Scientist: The target is Lrrc15_0 from Braconidae: MSSVWALGLLFFVKSIEIVQSRCSKSQYESGPGYWLKCSNGTIADVSNEEGLSAITMLNSNMKYISANSFIKHRGTLIVLNLQNCEISDVHPLTFSIFPKLKKLSLSHNKLQHLSNSWFADTPNLEQLDFTYNQIETIQTDFFKRIPSLRLLSLDGNHLNCLNPKELEPLGSLAKIRILENPLSLLCRQKVKITF

The starting nanobody, numbered sequentially like the target: QVQLQESGGGLVQAGGSLRLSCAASGSLSNIDSVGWYRQAPGKEREFVAAIDIFDDIKYADSVKGRFTISRDNAKNTVYLQMNSLKPEDTAVYYCAVSELFSAEFDYWGQGTQVTVSS

Co-folded model of the target and the binder:
């Protein structure tokens, strides 16, 4: 009689559905700001939040971004990470309204060209990641717009060369990663590659 | 995958010193910051100190002037020199690592006990 109850409990398979929100919000460092991290999210997820100092969007179809995409957080945003978001186009001045922006990653997107129109007044921008895009060209004077940069990652793109004269605004302290690009033999001899 | 190994904890008299070590191994190319946190019994984990890949350093107010964080890149090791220790510094000390473009510490060590006797 009691063994039937024990067998019934063993065969009672309860499907526990663990429903994860596509976004989570947590405190950014020990400061007053917040970090929003979304997977398969939207711009509305960002616009509906307050006080964001960091935004991470993973696998979130965005195709195009502009300054309006994140404008609500222009006074607080320090970190912007848009990874694998299908981004193929960045509107002029998209990143020019974020005076506190320090870290920008657009890794695993579909960018083909880096435009000098994206930045205007980003005095704190130190880390810039374009890893695993389709970048073929970098517009003249692009690096003049971001002179405080200390880390640039261009790994896994379609670049033939980086003109050393265009890199002069970055100074000697900047670290540049450019592995997995089809650099010409002559250009490889002139470009210092840092891991 | 990053693995972190803390060492250097132990028992010390108030006013004494200890040096903690955090050795990192595994895939280290994406590390931004290495930090120390501590947790006393019945309290929440709290920030102590951190150093980033550019040698920029932050300290909690409670340890400024007494603790010094440093790094030896050849050994992939971060140190916390703890001077003028107080009974209030008694805690488990954790090493933690933040990746580039992350807003949090992504990997944690198992912790090392520091006990300061009065």
């Amino acid at each position: 009689m009691s063994s039937v109850w024990a067998l019934g409990l063993l065969f009672f398979v309860k499907s526990i559905e663990i429903v994860q929100s596509r976004c989570s919000k947590s405190q950014y460092e020990s400061g007053p700001g917040y970090w929003l991290k979304c997977s398969n999210g939207t711009i509305a997820d960002v616009s509906n939040e307050e006080g964001l100092s960091a935004i991470t969007m993973l696998n979130s179809n965005m195709k195009y971004i502009s300054a309006n995409s994140f404008i609500k957080h222009r006074g607080t945003l320090i970190v912007l990470n848009l990874q694998n978001c299908e981004i193929s186009d960045v509107h002029p001045l998209t990143f020019s309204i974020f005076p506190k922006l320090k870290k920008l990653s657009l890794s695993h997107n579909k960018l083909q060209h880096l435009s000098n129109s994206w930045f205007a007044d980003t005095p704190n921008l130190e880390q810039l990641d374009f890893t695993y895009n389709q970048i073929e060209t970098i517009q003249t004077d692009f690096f003049k717009r971001i002179p405080s940069l200390r880390l640039l990652s261009l790994d896994g793109n379609h670049l033939n060369c980086l003109n050393p004269k265009e890199l002069e605004p970055l100074g000697s302290l900047a670290k540049i990663r450019i592995l997995e690009n089809p650099l010409s033999l002559l250009c490889r001899q002139k470009v210092k590659i840092t891991f | 995958q990053v693995q972190l190994q803390e060492s250097g904890g132990g028992l010390v008299q108030a006013g004494g010193s200890l040096r903690l070590s955090c050795a990192a191994s595994g895939s280290l190319s994406n590390i931004d910051s290495v930090g120390w946190y501590r947790q006393a019994p019945g309290k929440e984990r709290e920030f102590v100190a951190a150093i980033d890949i550019f040698d920029d350093i932050k300290y909690a107010d409670s340890v400024k002037g007494r603790f010094t964080i440093s790094r030896d890149n050849a050994k992939n090791t971060v140190y916390l020199q703890m001077n003028s220790l107080k009974p209030e510094d008694t805690a488990v000390y954790y090493c933690a690592v933040s990746e580039l473009f992350s807003a949090e510490f992504d990997y944690w060590g198992q912790g090392t006990q520091v006990t300061v006797s009065s």

What is the site like?

Colleague: Mostly strands, with neighbouring loops. In the binder's CDR3, F101 lies against target K103–S105 and Q127–D129, while L100 rests on target L151. Binder D32 (CDR1) and D56 (CDR2) form salt bridges with target K103 and R150, respectively. Every structure and outcome here is computed, not measured.

Scientist: Gain, loss or no change from F101Y+E104I?

Colleague: No change predicted, so the parent sequence stays. Tyrosine keeps most of the ring's packing and hydrogen-bonds to the backbone of target L128. Isoleucine, also in CDR3, leans on target W35 as glutamate does.

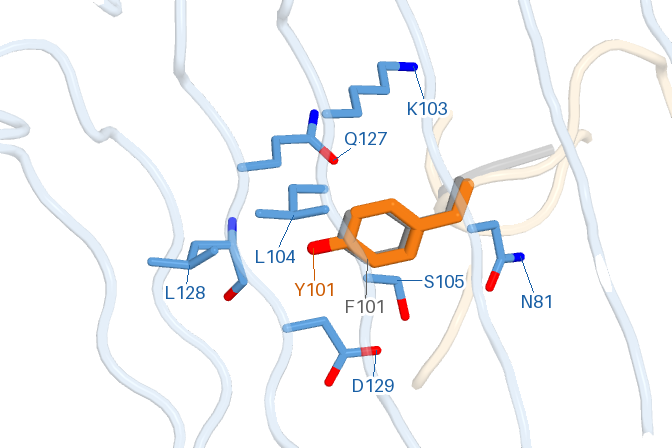
F101Y near target K103, Q127 and L128, with the old side chain gray, the new orange and target residues blue. In every panel, a dashed line is a polar contact in that particular model; some don't hold up in repeat predictions, and the text doesn't count them.

Scientist: If we introduce S29Q+F54D+D56S, should the binder improve?

Colleague: No, expect a decline. In the parent sequence, CDR1's S29 makes a backbone hydrogen bond with target R177, and CDR2's F54 covers target Q127 and R150. The variant has no reliable placement; losing both that ring and D56's salt bridge may be why.

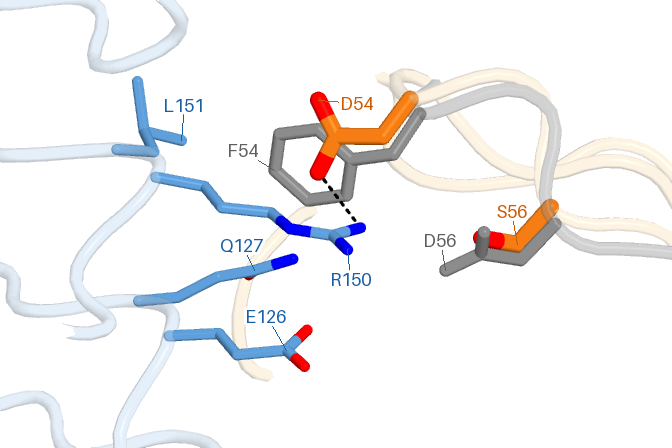
F54D+D56S near target E126, Q127 and R150.

Scientist: How does D56R+E104S bind compared with the parent sequence?

Colleague: More weakly, in the prediction, and its position is uncertain. Serine offers target W35 less surface, while arginine replaces the partner of target R150 with a like charge, plausibly repelling it.

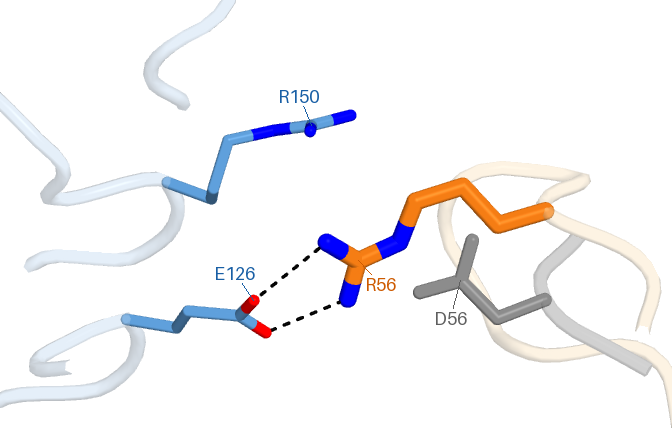
D56R near target E126 and R150.

Scientist: Gain, loss or no change from F54L+S102E?

Colleague: A predicted loss, with no dependable pose. Leucine may cover target Q127 and R150 less well than a flat ring, but glutamate also adds charge where CDR3's S102 only grazes target K103.

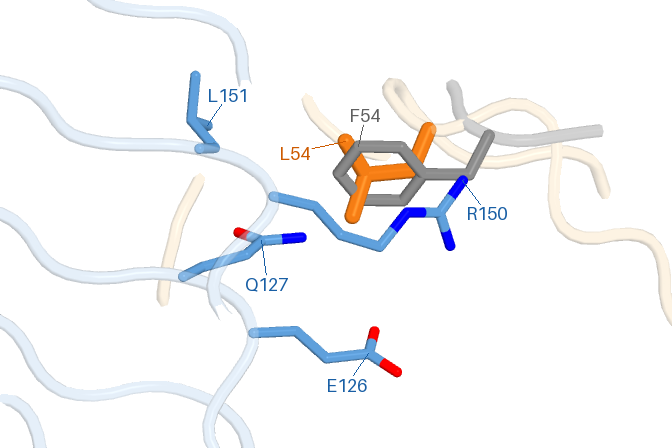
F54L near target Q127, R150 and L151.

Scientist: Should A103D+E104P improve things?

Colleague: No, expect a decline. Binder A103 nestles against target Y28 and W35. Aspartate puts charge beside those rings, and proline constrains CDR3. Either might explain why the variant cannot be placed reliably.

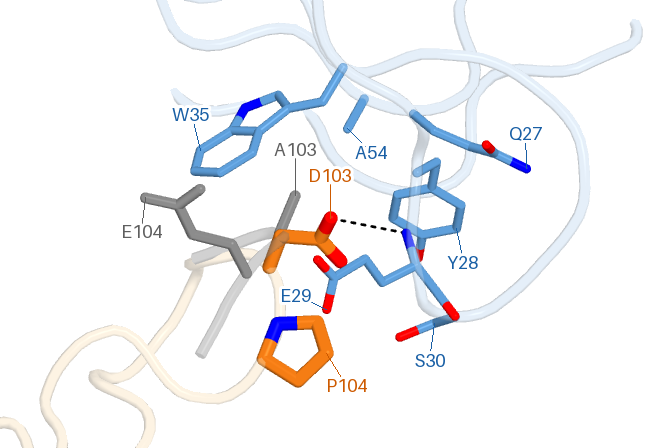
A103D+E104P near target Y28, E29 and W35.

Scientist: How does F101Q+E104K compare?

Colleague: Predicted binding is weaker, and the pose is unresolved. Glutamine probably cannot reproduce the ring's broad packing, though the charge reversal beside target W35 may contribute.

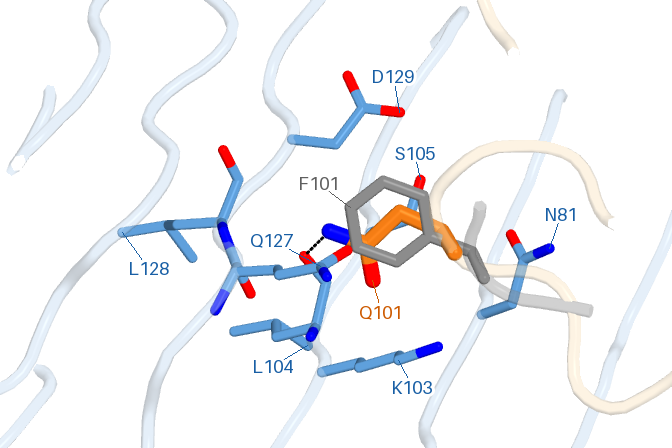
F101Q near target K103, S105 and Q127.

Scientist: Gain, loss or no change from S102Q+E104S?

Colleague: No change predicted; the parent sequence stands. Glutamine just brushes target N81 and K103, and serine still meets target W35. Binder position 104 apparently needs no negative charge.

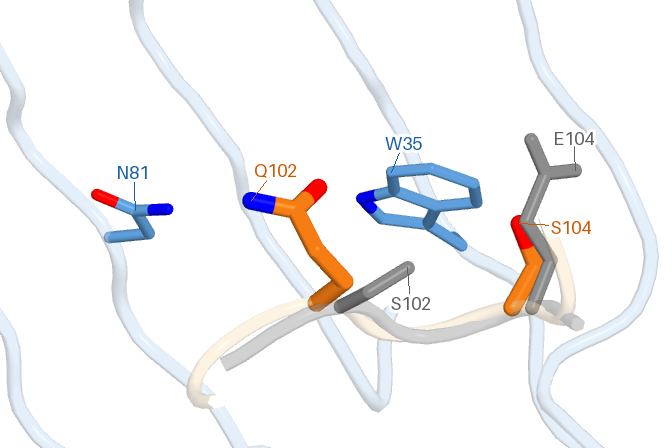
S102Q+E104S near target W35 and N81.

Scientist: Would I53M+F101N+A103M help?

Colleague: No, expect a decline, without a trustworthy pose. CDR2's I53 hardly reaches target K175, so I suspect the lost F101 ring, or methionine crowding target Y28 and W35.

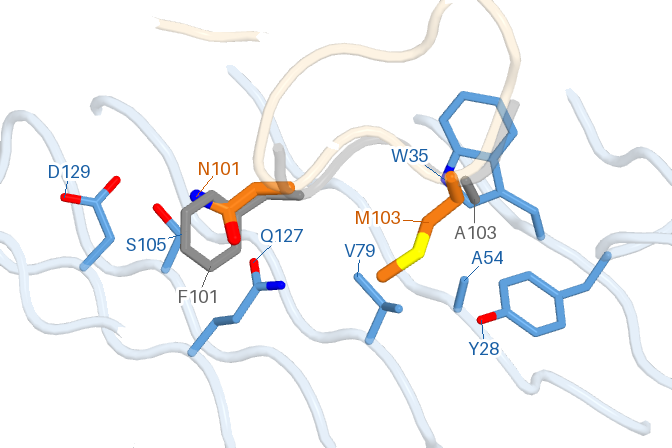
F101N+A103M, laid onto the parent sequence's pose, near target Y28, W35 and Q127.

Scientist: How does S29D+D56E compare?

Colleague: It is predicted to bind more weakly, with uncertain placement. An acid near target R177 seems reasonable, and glutamate keeps D56's charge. Its extra length might misalign the bridge to target R150 or approach the negative target E126, but the contacts cannot settle this.

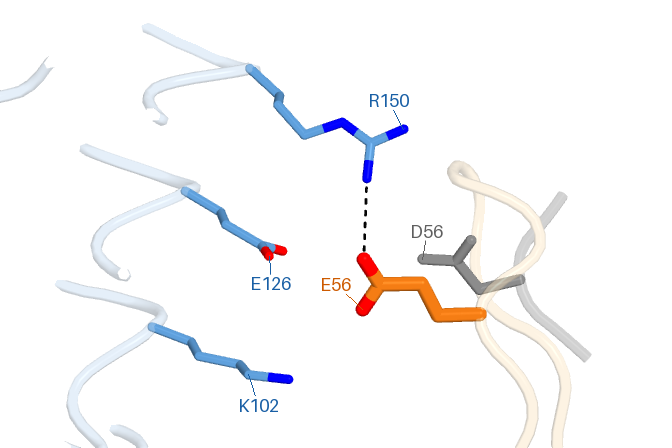
D56E near target E126 and R150.

Scientist: Gain, loss or no change from I53Y+F101V?

Colleague: A predicted loss, again lacking a settled pose. Valine is hydrophobic but probably too short to span F101's patch. Tyrosine's added bulk near target K175 could also matter.

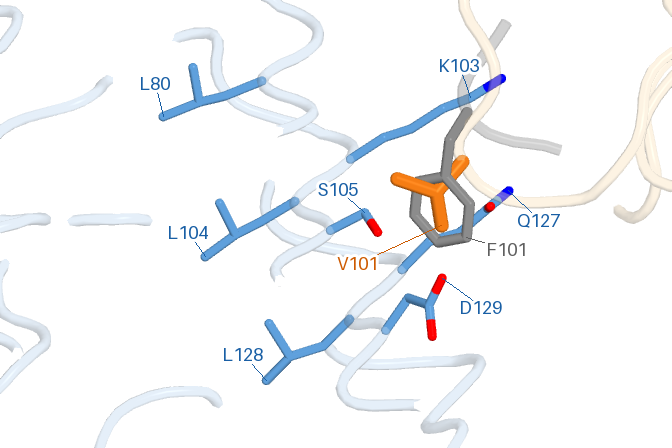
F101V near target K103, Q127 and D129.

Scientist: If we introduce N30R+S102E, should the binder improve?

Colleague: Yes, improvement is expected, and this becomes the parent sequence. Where serine made only glancing contact, E102 packs against target W35, hydrogen-bonds to target T56 and N81, and makes a backbone hydrogen bond with target K103. CDR1's R30 loses asparagine's faint touch on target R177.

The pose shifts, adding a salt bridge from framework R45 to target E29 and hydrogen bonds from binder D32 and F101 to target Q127, while F101 leaves target L104. E102 looks useful, but its earlier loss alongside F54L suggests context matters.

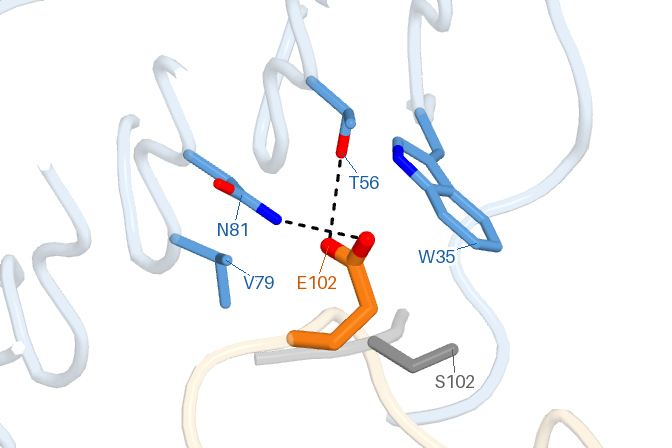
S102E near target W35, T56 and N81.

Scientist: How does S29R+A103N compare?

Colleague: It is predicted to bind more tightly, so both swaps carry forward. Serine by now only skims target R177; arginine reaches target D155 for a salt bridge, packs along target R177 and L179, and makes a backbone hydrogen bond with R177 despite their like charges. Asparagine keeps alanine's contact with target W35, packs on target E29, and hydrogen-bonds to target S26 and the backbone of Q27 and E29.

Another shift trades the previous step's R45 bridge and Q127 hydrogen bonds for extra packing by binder F54 and F101. Either swap could drive the gain.

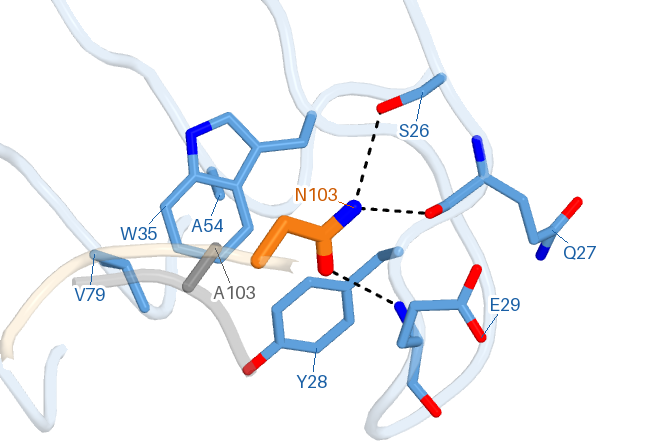
A103N near target S26, Q27, E29 and W35.

Scientist: Gain, loss or no change from D32E+D56E?

Colleague: A large predicted loss, with no credible pose. Both acids keep their charge but lengthen, possibly disturbing the bridges to target K103 and R150. D56E now features in two losing steps.

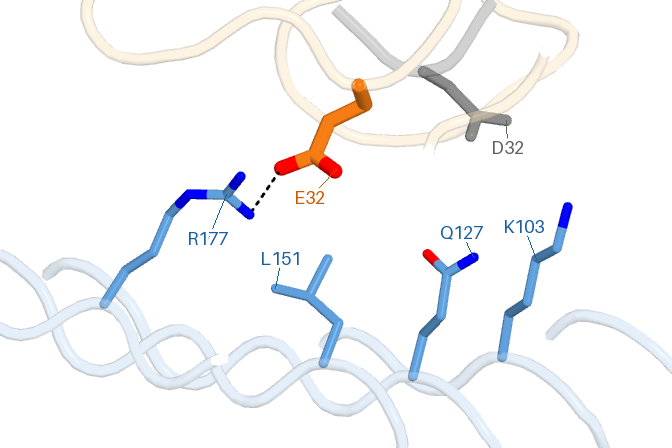
D32E near target K103 and Q127.

Scientist: Should E99R+E102S improve things?

Colleague: No, expect a decline. CDR3 position 99 makes no lasting target contact either way. Binder E102 now forms a salt bridge with target K37, whereas serine merely grazes target W35. Binder N103 also loses its bond to target S26 and its packing on E29. The missing bridge is a likely cause.

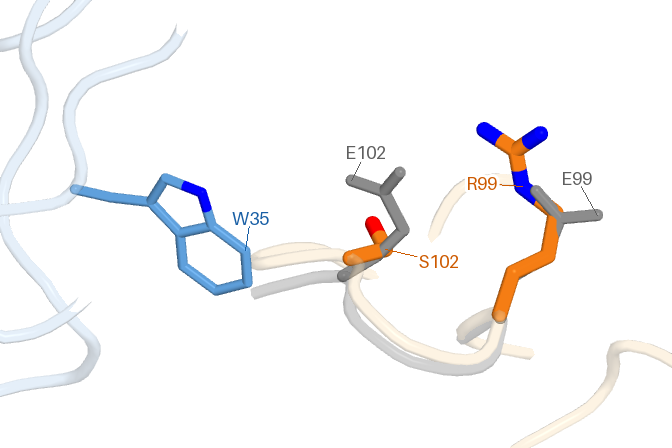
E99R+E102S near target W35, with the old binder laid onto the new pose.

Scientist: How does D32E+D52N+S98K compare?

Colleague: Tighter binding is predicted, and all three swaps are kept. E32 retains the bridge to target K103 and adds a hydrogen bond to target Q127. Positions 52 (CDR2) and 98 (CDR3) have no stable target contact before or after, though they could act indirectly. Binder N103 sheds the same contacts as in the previous step, so those seem dispensable. The result also casts suspicion on D56E for the earlier large loss.

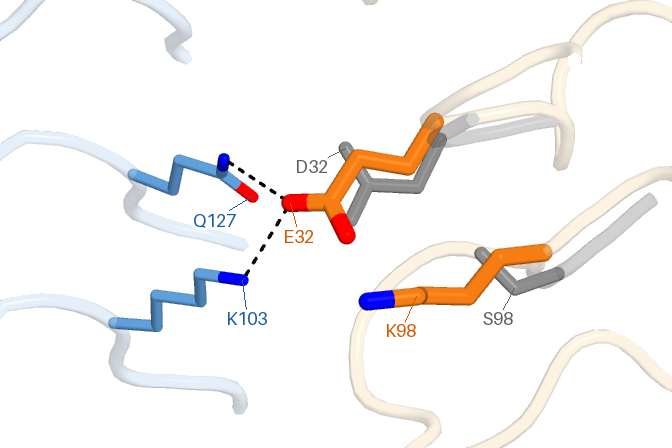
D32E+S98K, with target K103 and Q127.

Scientist: Which design is best overall?

Colleague: That last one, predicted to be far better than the start, with a confidently modelled interface: QVQLQESGGGLVQAGGSLRLSCAASGSLRRIESVGWYRQAPGKEREFVAAINIFDDIKYADSVKGRFTISRDNAKNTVYLQMNSLKPEDTAVYYCAVKELFENEFDYWGQGTQVTVSS

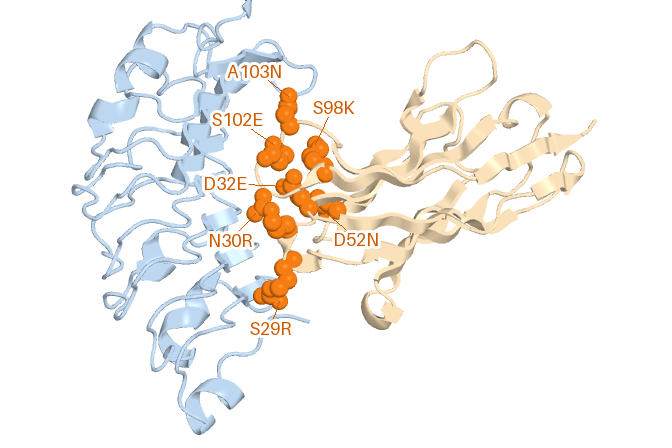
The final complex, with the target pale blue, the binder pale orange and side chains differing from the start as orange spheres.

Scientist: So what does this target want?

Colleague: The predictions favor acids facing its positive residues: binder E32 for target K103, D56 for R150 and E102 for K37. They favor an aromatic ring at binder 101, over target K103–S105 and D129, with binder F54 and L100 packing around target L151. Binder R29 supplies length and positive charge for target D155, while N103 offers a compact amide to the backbone of target Q27 and E29. Binder 104 tolerates varied side chains.

They argue against non-aromatic residues at 54 or 101, against replacing D56 even with glutamate, and against returning 102 to serine. Because swaps always come in groups, each preference remains an inference.